Target, a PadR-family transcription regulator from Acidobacteriota: MPAAEDDPTAFLPLSPPVFHVMVSLADRDRHGYAIIKEVAERTGGAQRLGAGTLYAILKRLLDDGLIAEVPGAHAEADDQRRRYYRLTPLGRRVARVEVDRLERAVASARSSRLFGRTRSA

Starting binder, an 89-residue minibinder: MDEEKLEKLEEMLEEFLKEFPEMEGEEEKKVILKMMKKEVKKAKEEGEEEKLEKKLKKLLKDIRRFYEDFVYDMKEEKEEEEEEEEEEE

In silico complex, binder last:
């Protein structure tokens, strides 16, 4: 089997909205509206996803195997229509590697003259 | 691209959007149209243009169901917030 499909770096870089959708699923399974709310909350309103944009992201992530649909168990039978999403093991690895990539980029930028170095340091 | 097919895609999109005024952003329209155009391109490459209308209707039906779930969940969350505010008083 080719190892490239299991290589998390093959999916990088993630666009900001894709990254935040994946992070929103790290703690718990969520349905679509809950994802939009969590992303907006975590980003302080900077990422306000529309429903169509979210659908396109979720479809891509499902096709790539980074998330999965989870059968919903609800108290009411009619709520079985609600679709929950879960980050897969591969999706978790991809998100973590992207965090590492971003952390290195931030460290690089902070060592630059964008943030001015003091002589006392 | 065939102008007649493009006009048909836009007509299908406009009919869909009339049912969901909550989808007001130009970016949302662009995203959906892009997905529809991808289906057209795939059908041409695979020689399945006779199935194209059915595939596009299925795509829009899937998006519609996603949006209906989204609107339902949004209304449920607002009702829960109103109940919590009343209990805090």
């Amino acid at each position: 089997m080719p190892a490239a499909e299991d290589d998390p770096t093959a999916f990088l870089p993630l666009s900001p909205p894709v990254f935040h959708v994946m992070v929103s699923l790290a703690d718990r399974d969520r349905h679509g509206y809950a994802i939009i709310k969590e992303v907006a909350e975590r980003t302080g309103g900077a990422q306000r996803l529309g429903a169509g944009t979210l659908y396109a992201i979720l479809k891509r992530l499902l096709d790539d195997g980074l998330i999965a649909e989870v059968p919903g168990a609800h108290a009411e039978a009619d709520d079985q229509r609600r679709r929950y999403y879960r980050l897969t093991p591969l999706g978790r690895r991809v998100a973590r590697v992207e965090v590492d990539r971003l952390e290195r980029a931030v460290a690089s930028a902070r060592s630059s003259r964008l943030f001015g170095r003091t002589r006392s340091a | 691209m065939d102008e007649e097919k493009l006009e048909k895609l836009e007509e299908m999109l406009e009919e869909f959007l009339k049912e969901f005024p909550e989808m007001e952003g130009e970016e949302e329209k662009k995203v959906i149209l892009k997905m529809m155009k991808k289906e057209v391109k795939k059908a041409k490459e695979e020689g399945e243009e006779e199935k194209l209308e059915k595939k596009l209707k299925k795509l829009l039906k899937d998006i519609r169901r996603f949006y209906e779930d989204f609107v339902y969940d949004m209304k449920e969350e607002k009702e829960e917030e109103e109940e919590e505010e009343e209990e805090e008083e």

The site on the target includes a helix carrying Gly32, Tyr33 and Lys37, a second helix running from Ala51 to Lys59, and a loop containing Arg81 to Arg83. The binder lays its third helix across these features, while its second helix meets the target near Gly52.

All structures and outcomes are computed, and none is confirmed by experiment. Each design adds substitutions to the reference, the best binder so far, initially the starting sequence.

## Design 1

The predicted outcome of Glu28 to Gln and Leu60 to Met is essentially no change in target engagement. Glu28 lies against target Gly50 and hydrogen-bonds to the Gly52 backbone, whereas Gln28 only grazes Gly52. Neither residue at binder position 60 makes lasting contact. New packing elsewhere, including binder Leu59 on target Tyr55, may compensate. The reference stands.

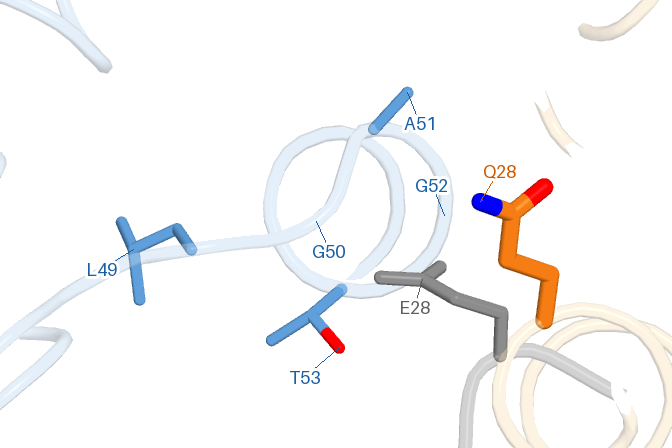
Glu28 to Gln near target Gly50 and Gly52, with the old side chain gray, the new one orange and target residues blue. Throughout, dashed lines are the polar contacts of just the one model drawn; the text counts only contacts that most of the models share.

## Design 2

For Glu28 to Leu, Ile63 to Glu and Glu76 to Ala, the computed verdict is a loss. The binder adopts a different pose. Leu28, whose side chain cannot hydrogen-bond, leaves target Gly52 for Tyr55. Glu63 replaces hydrophobic packing on target Tyr55 with a hydrogen bond and pairs with target Lys59, while Ala76 gives up a marginal contact. The new polar bonds apparently cannot repay the disruption.

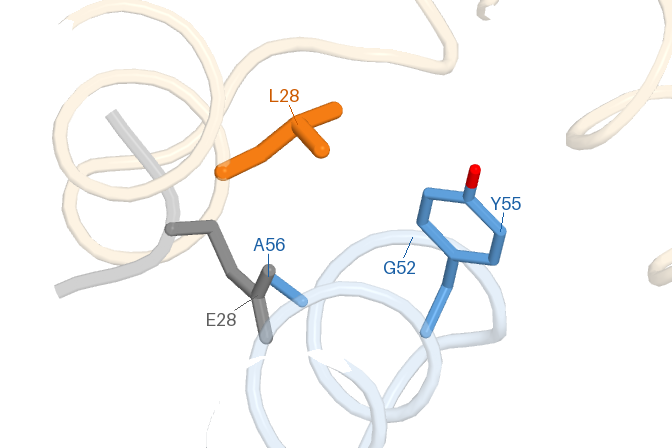
Glu28 to Leu near target Gly52, Tyr55 and Ala56, with the old binder overlaid on the new pose.

## Design 3

The binder bearing Leu59 to Val, Phe66 to Leu and Met74 to Arg is predicted to underperform the reference. Phe66 spans target Ala51, Leu54, Tyr55 and Leu58, but the smaller leucine reaches only Tyr55. Arg74 loosens methionine's hold on target Tyr33, and position 59 remains marginal. Reduced hydrophobic burial is a plausible cause.

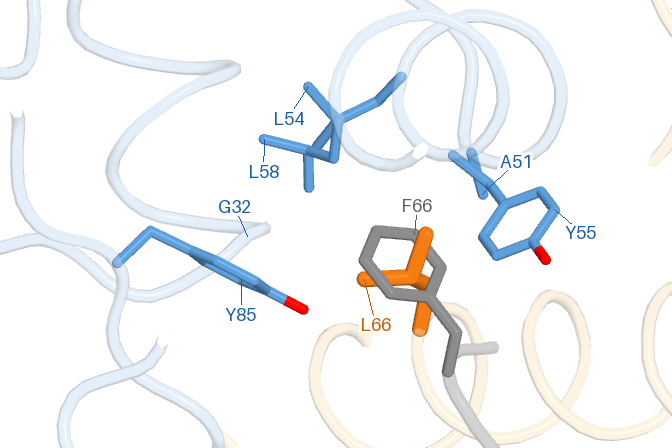
Phe66 to Leu among target Ala51, Leu54, Tyr55 and Leu58.

## Design 4

With Met74 to Phe and Glu81 to Gln, the binder likely ranks below the reference. Flexible Met74 settles against target Tyr33, whereas the rigid phenyl ring finds no stable partner. Neutral Gln81 forfeits a salt bridge to target Lys37, and binder Asp73 also loses packing. Any of these could contribute.

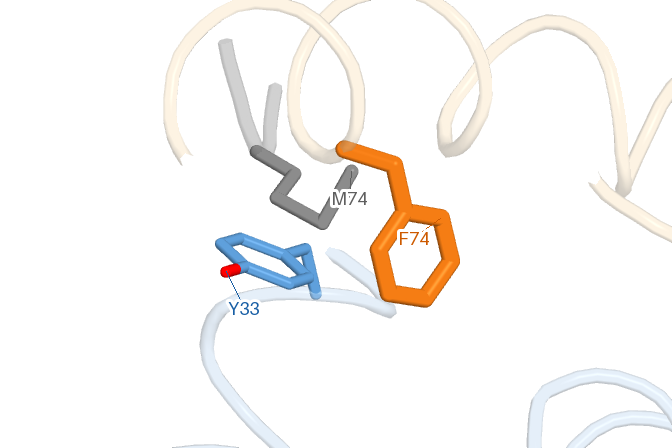
Met74 to Phe beside target Tyr33.

## Design 5

For Glu28 to Tyr, Phe66 to Leu, Asp69 to Lys and Glu77 to Leu, we would expect much weaker binding than the reference's. The pose changes, and Tyr28 lies on target Tyr55 and Ala56 without the bond to Gly52. Leu66 again reaches only Tyr55. Leu77 touches target Tyr33 and Arg82 but cannot pair with Lys37. Lys69 loses aspartate's faint contact with the target's arginine loop, perhaps through repulsion.

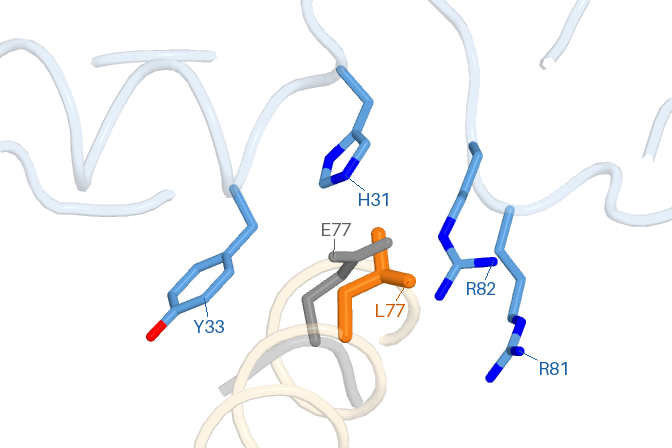
Glu77 to Leu near target Tyr33 and Arg82, with the old binder overlaid on the new pose.

## Design 6

The predicted outcome of Met23 to Phe, Phe70 to Val and Glu76 to Lys is an improvement. Val70 retains target Gly32, Tyr33 and Ala51 but releases Ile36. Binder Phe66 now also reaches target Gly32 and Tyr85, suggesting that a smaller neighbor lets it seat more fully. Lys76 pairs with target Asp78, although it lies near the like-charged Arg82, and position 23 still makes no lasting contact. All three substitutions enter the reference.

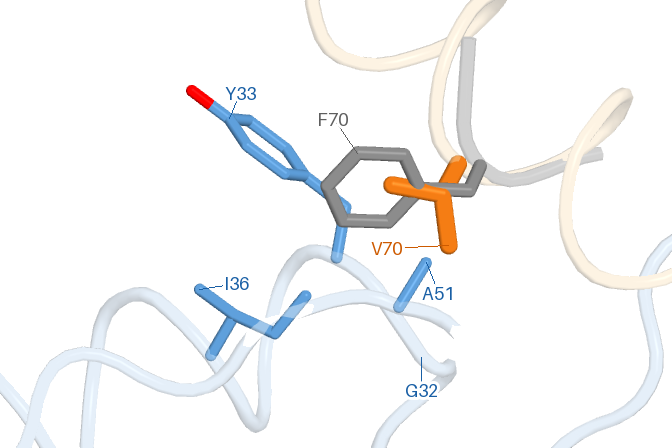
Phe70 to Val beside target Gly32, Tyr33, Ile36 and Ala51.

## Design 7

For Phe66 to Met, Tyr67 to His and Glu77 to Met, the computed verdict is a large loss. Met66 retains only target Ala51 and Tyr55 from the broad patch that phenylalanine covers. The smaller ring of His67 keeps Ala51 but loses Gly52, and Met77 stays on target Tyr33 without the salt bridge to Lys37. Thinning both adjacent aromatics probably weakens the core.

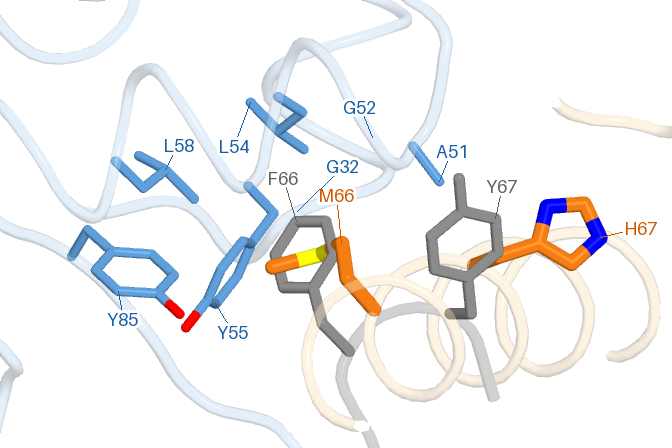
Phe66 to Met and Tyr67 to His near target Ala51, Gly52 and Tyr55.

## Design 8

The binder bearing Met35 to Tyr, Arg65 to His, Tyr67 to His and Asp73 to Glu is predicted to trail the reference. Tyr35 moves from target Tyr55 and Ala56 to Lys59 and Asp63, and His65 removes a positive charge near target Arg83. However, His67 scarcely reaches target Ala51, and the longer Glu73 keeps its salt bridge to target Arg82 but loses the hydrogen bond to His31. These losses, with that of binder Glu28's bond to target Gly52, may dominate.

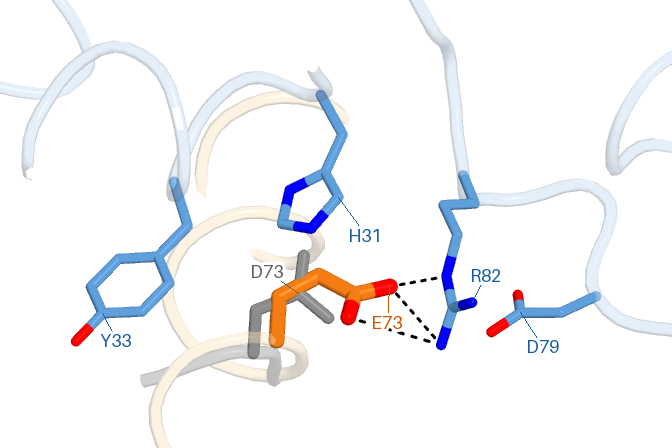
Asp73 to Glu beside target His31, Tyr33 and Arg82.

## Design 9

With Glu24 to Arg, Val70 to Tyr and Glu77 to Tyr, the binder likely ranks alongside the reference. Tyr70 trades target Gly32 for Ile36, while binder Phe66 loses target Tyr85. Tyr77 still lies against target Tyr33 and Lys37, so aromatic packing may offset the missing salt bridge. Arg24 loses only a fleeting contact. The reference is unchanged.

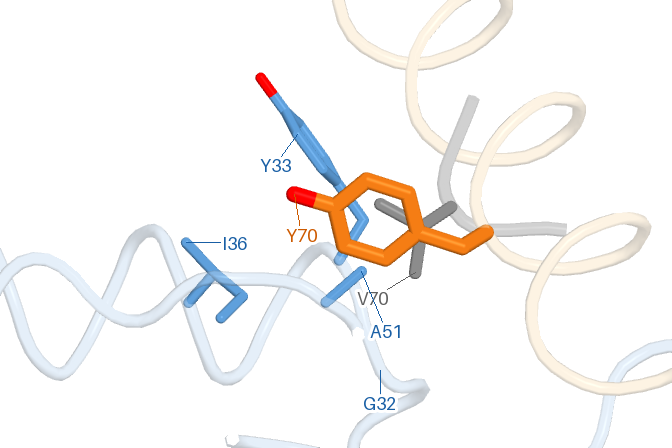
Val70 to Tyr beside target Gly32, Tyr33, Ile36 and Ala51.

## Design 10

For Glu28 to Tyr, Leu59 to Ile, Asp62 to Phe and Tyr72 to Gln, we would expect far weaker binding. No reliable pose emerges, so only the old contacts offer clues. Glu28 hydrogen-bonds to target Gly52 and Thr53, where a bulky ring may fit poorly. Binder Leu59 and Asp62 both rest on target Tyr55, while Tyr72 is peripheral.

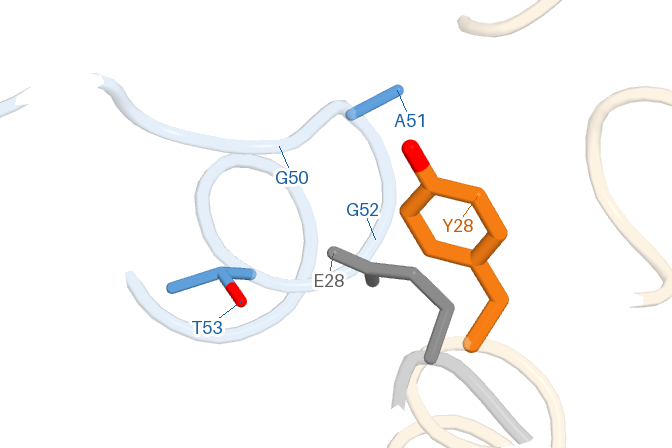
Glu28 to Tyr near target Gly50, Gly52 and Thr53.

## Design 11

The predicted outcome of Glu28 to Gln, Met35 to Val, Arg65 to Lys and Glu77 to Asp is better engagement. Unlike in design 1, Gln28 preserves the hydrogen bonds to target Gly52 and Thr53, so these need no negative charge. Val35 keeps target Ala56 and exchanges Tyr55 for Lys59. Lys65 may ease repulsion from target Arg83. The shorter Asp77 retains the salt bridge to target Lys37 and adds a hydrogen bond to Tyr33. All four are carried forward, their separate shares unknown.

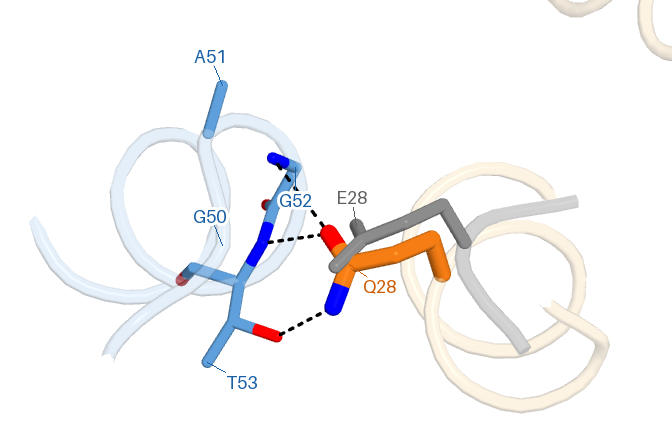
Glu28 to Gln near target Gly50, Gly52 and Thr53.

## Design 12

For Gln28 to His, Asp69 to Ser and Asp77 to Glu, the computed verdict is a loss. His28 forfeits the hydrogen bonds to target Gly52 and Thr53, and binder Phe23 slips off target Gly50. Ser69 stays marginal, while Glu77 preserves aspartate's interactions with target Tyr33 and Lys37. Position 28 is thus the likeliest cause.

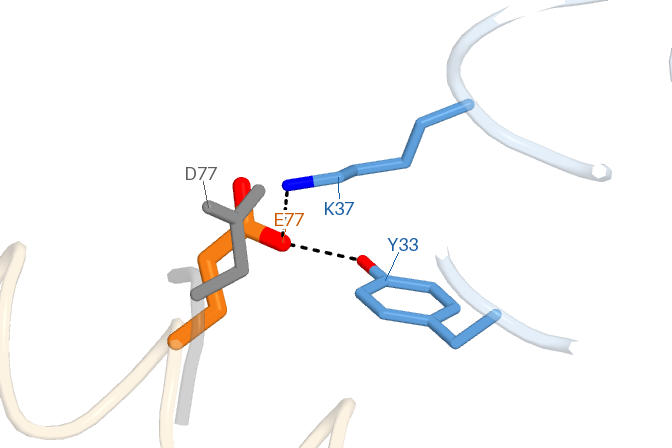
Asp77 to Glu beside target Tyr33 and Lys37.

## Design 13

The binder bearing Phe23 to Met, Leu59 to Phe and Asp69 to Leu is predicted to underperform the reference. Phe23 by now covers target Gly50 and Ala51, whereas methionine reaches only Ala51. Phe59 keeps target Tyr55, Leu69 gains packing on target Arg81, and binder Phe66 loses target Gly32. These mixed changes do not clearly explain the decline.

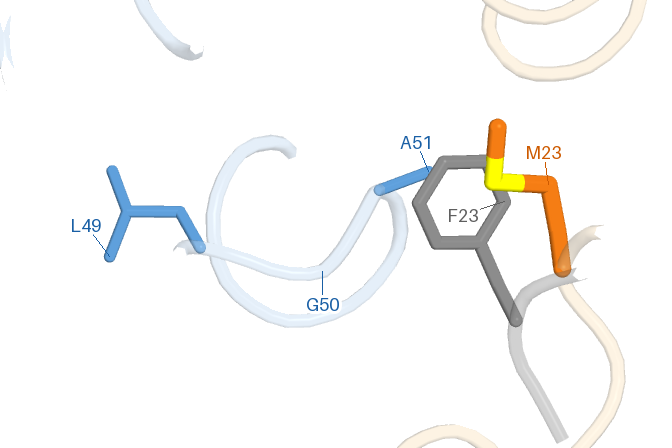
Phe23 to Met near target Leu49, Gly50 and Ala51.

## Design 14

With Phe66 to Arg, Tyr67 to His, Glu68 to Ala and Lys76 to Arg, the binder likely ranks far below the reference. The complex cannot be placed with confidence. Positions 68 and 76 have no lasting contacts to lose, so suspicion falls on the aromatics. Arg66 would bring charge to a largely hydrophobic patch, and His67 replaces a ring that covers target Ala51 and Gly52.

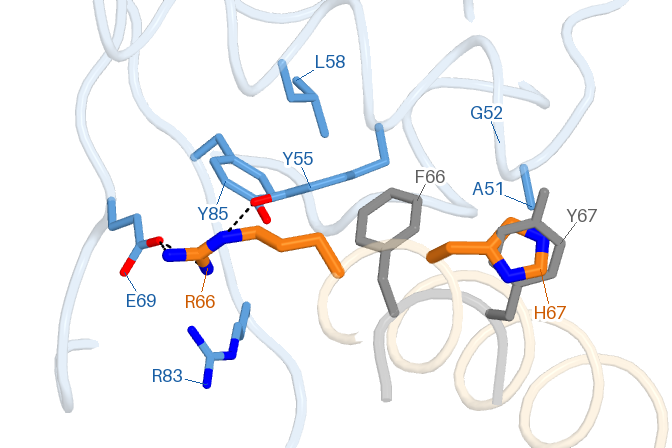
Phe66 to Arg and Tyr67 to His near target Ala51, Gly52, Tyr55 and Leu58.

## Design 15

For Leu59 to Val, Ile63 to Asn, Glu68 to Gln and Asp77 to Pro, we would expect much weaker binding. The pose shifts, drawing binder Phe23 and Gln28 off target Gly50. Val59 only brushes target Tyr55, and Asn63 offers that ring a polar surface in place of a hydrophobic one. Pro77 loses target Tyr33 and Lys37 and may distort the binder's helix. Position 68 remains out of contact.

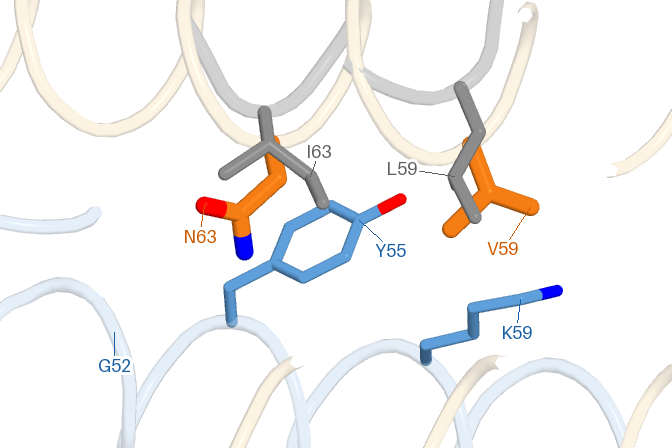
Leu59 to Val and Ile63 to Asn near target Tyr55 and Lys59.

## Design 16

The predicted outcome of Tyr67 to Phe and Asp69 to Trp is an improvement. Phe67 still covers target Ala51 and Gly52, though without the hydrogen bond to the Gly52 backbone. Where aspartate hardly reaches the target loop, Trp69 lies along Gln80, Arg81 and Arg82 and hydrogen-bonds to the backbone of the first two. This added surface probably drives the gain, although neither substitution is tested alone. Both enter the reference.

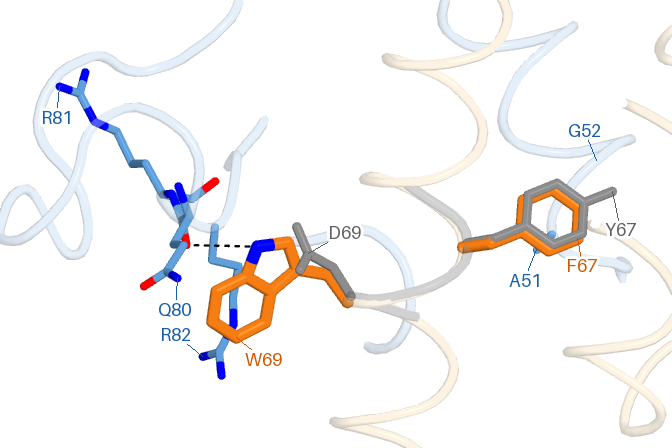
Asp69 to Trp and Tyr67 to Phe near target Gln80 to Arg82, Ala51 and Gly52.

## Design 17

For Glu39 to Asp, Phe67 to Leu and Trp69 to Lys, the computed verdict is a large loss. Asp39 keeps the salt bridge to target Lys59 but loses packing, and Leu67 uncovers target Gly52. Lys69 gives up tryptophan's hydrogen bonds and nearly all its packing, while bringing positive charge toward the target's arginines. Losing both rings is the probable explanation.

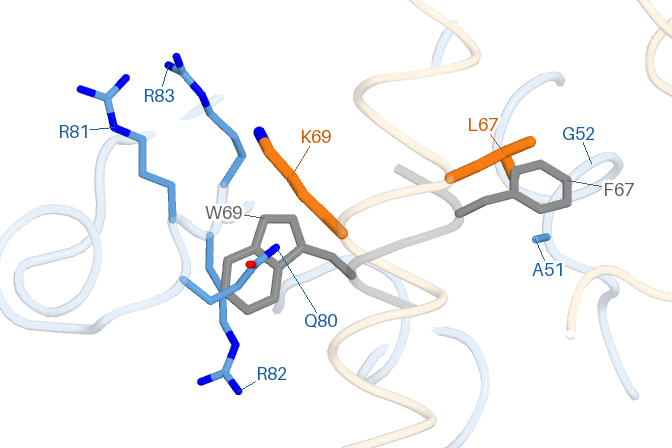
Trp69 to Lys and Phe67 to Leu near target Gln80 to Arg83, Ala51 and Gly52.

## What the predictions favor

The best binder is design 16, which includes the substitutions of designs 6 and 11. It has a confidently modelled interface and is predicted to bind far better than the starting design.

Final sequence: MDEEKLEKLEEMLEEFLKEFPEFEGEEQKKVILKVMKKEVKKAKEEGEEEKLEKKLKKLLKDIRKFFEWVVYDMKKDKEEEEEEEEEEE

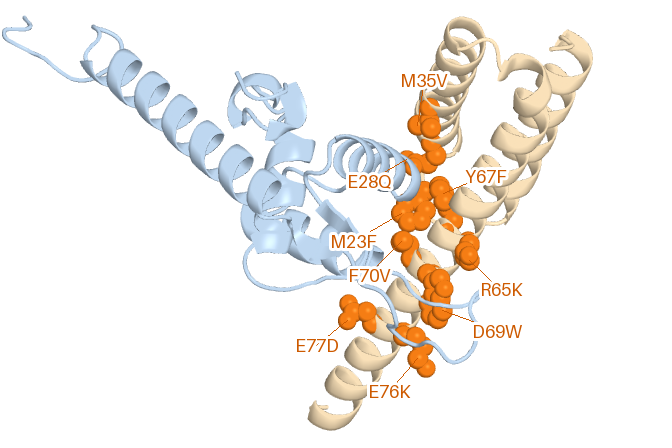
The final complex, with the target pale blue, the binder pale orange and side chains that differ from the start as orange spheres.

Because the substitutions come in groups, preferences at single positions remain inferences. The predictions favor an aromatic core on the binder's third helix: Phe66 in the patch around target Leu54, Tyr55 and Leu58, phenylalanine or tyrosine at 67 over target Ala51 and Gly52, and Trp69 along the arginine loop. Position 70 accepts several sizes, with valine in the best design. Binder Leu59 and Ile63 supply hydrophobic packing on target Tyr55, as Met74 does on Tyr33 and Phe23 on Gly50 and Ala51.

Around this core, the predictions favor glutamine or glutamate at binder position 28 to bond with the backbone of target Gly52 and Thr53. Acidic side chains complement the target's positive charges: Glu39 meets Lys59, Asp62 meets Arg83, Asp73 meets Arg82 and Asp77 meets Lys37, although a design with tyrosine at 77 holds its own.

The choices to avoid in the binder are those that recur in designs predicted to be weaker: leucine, methionine or arginine at 66, histidine or leucine at 67, lysine at 69, polar residues at 63, and rings or leucine at 28.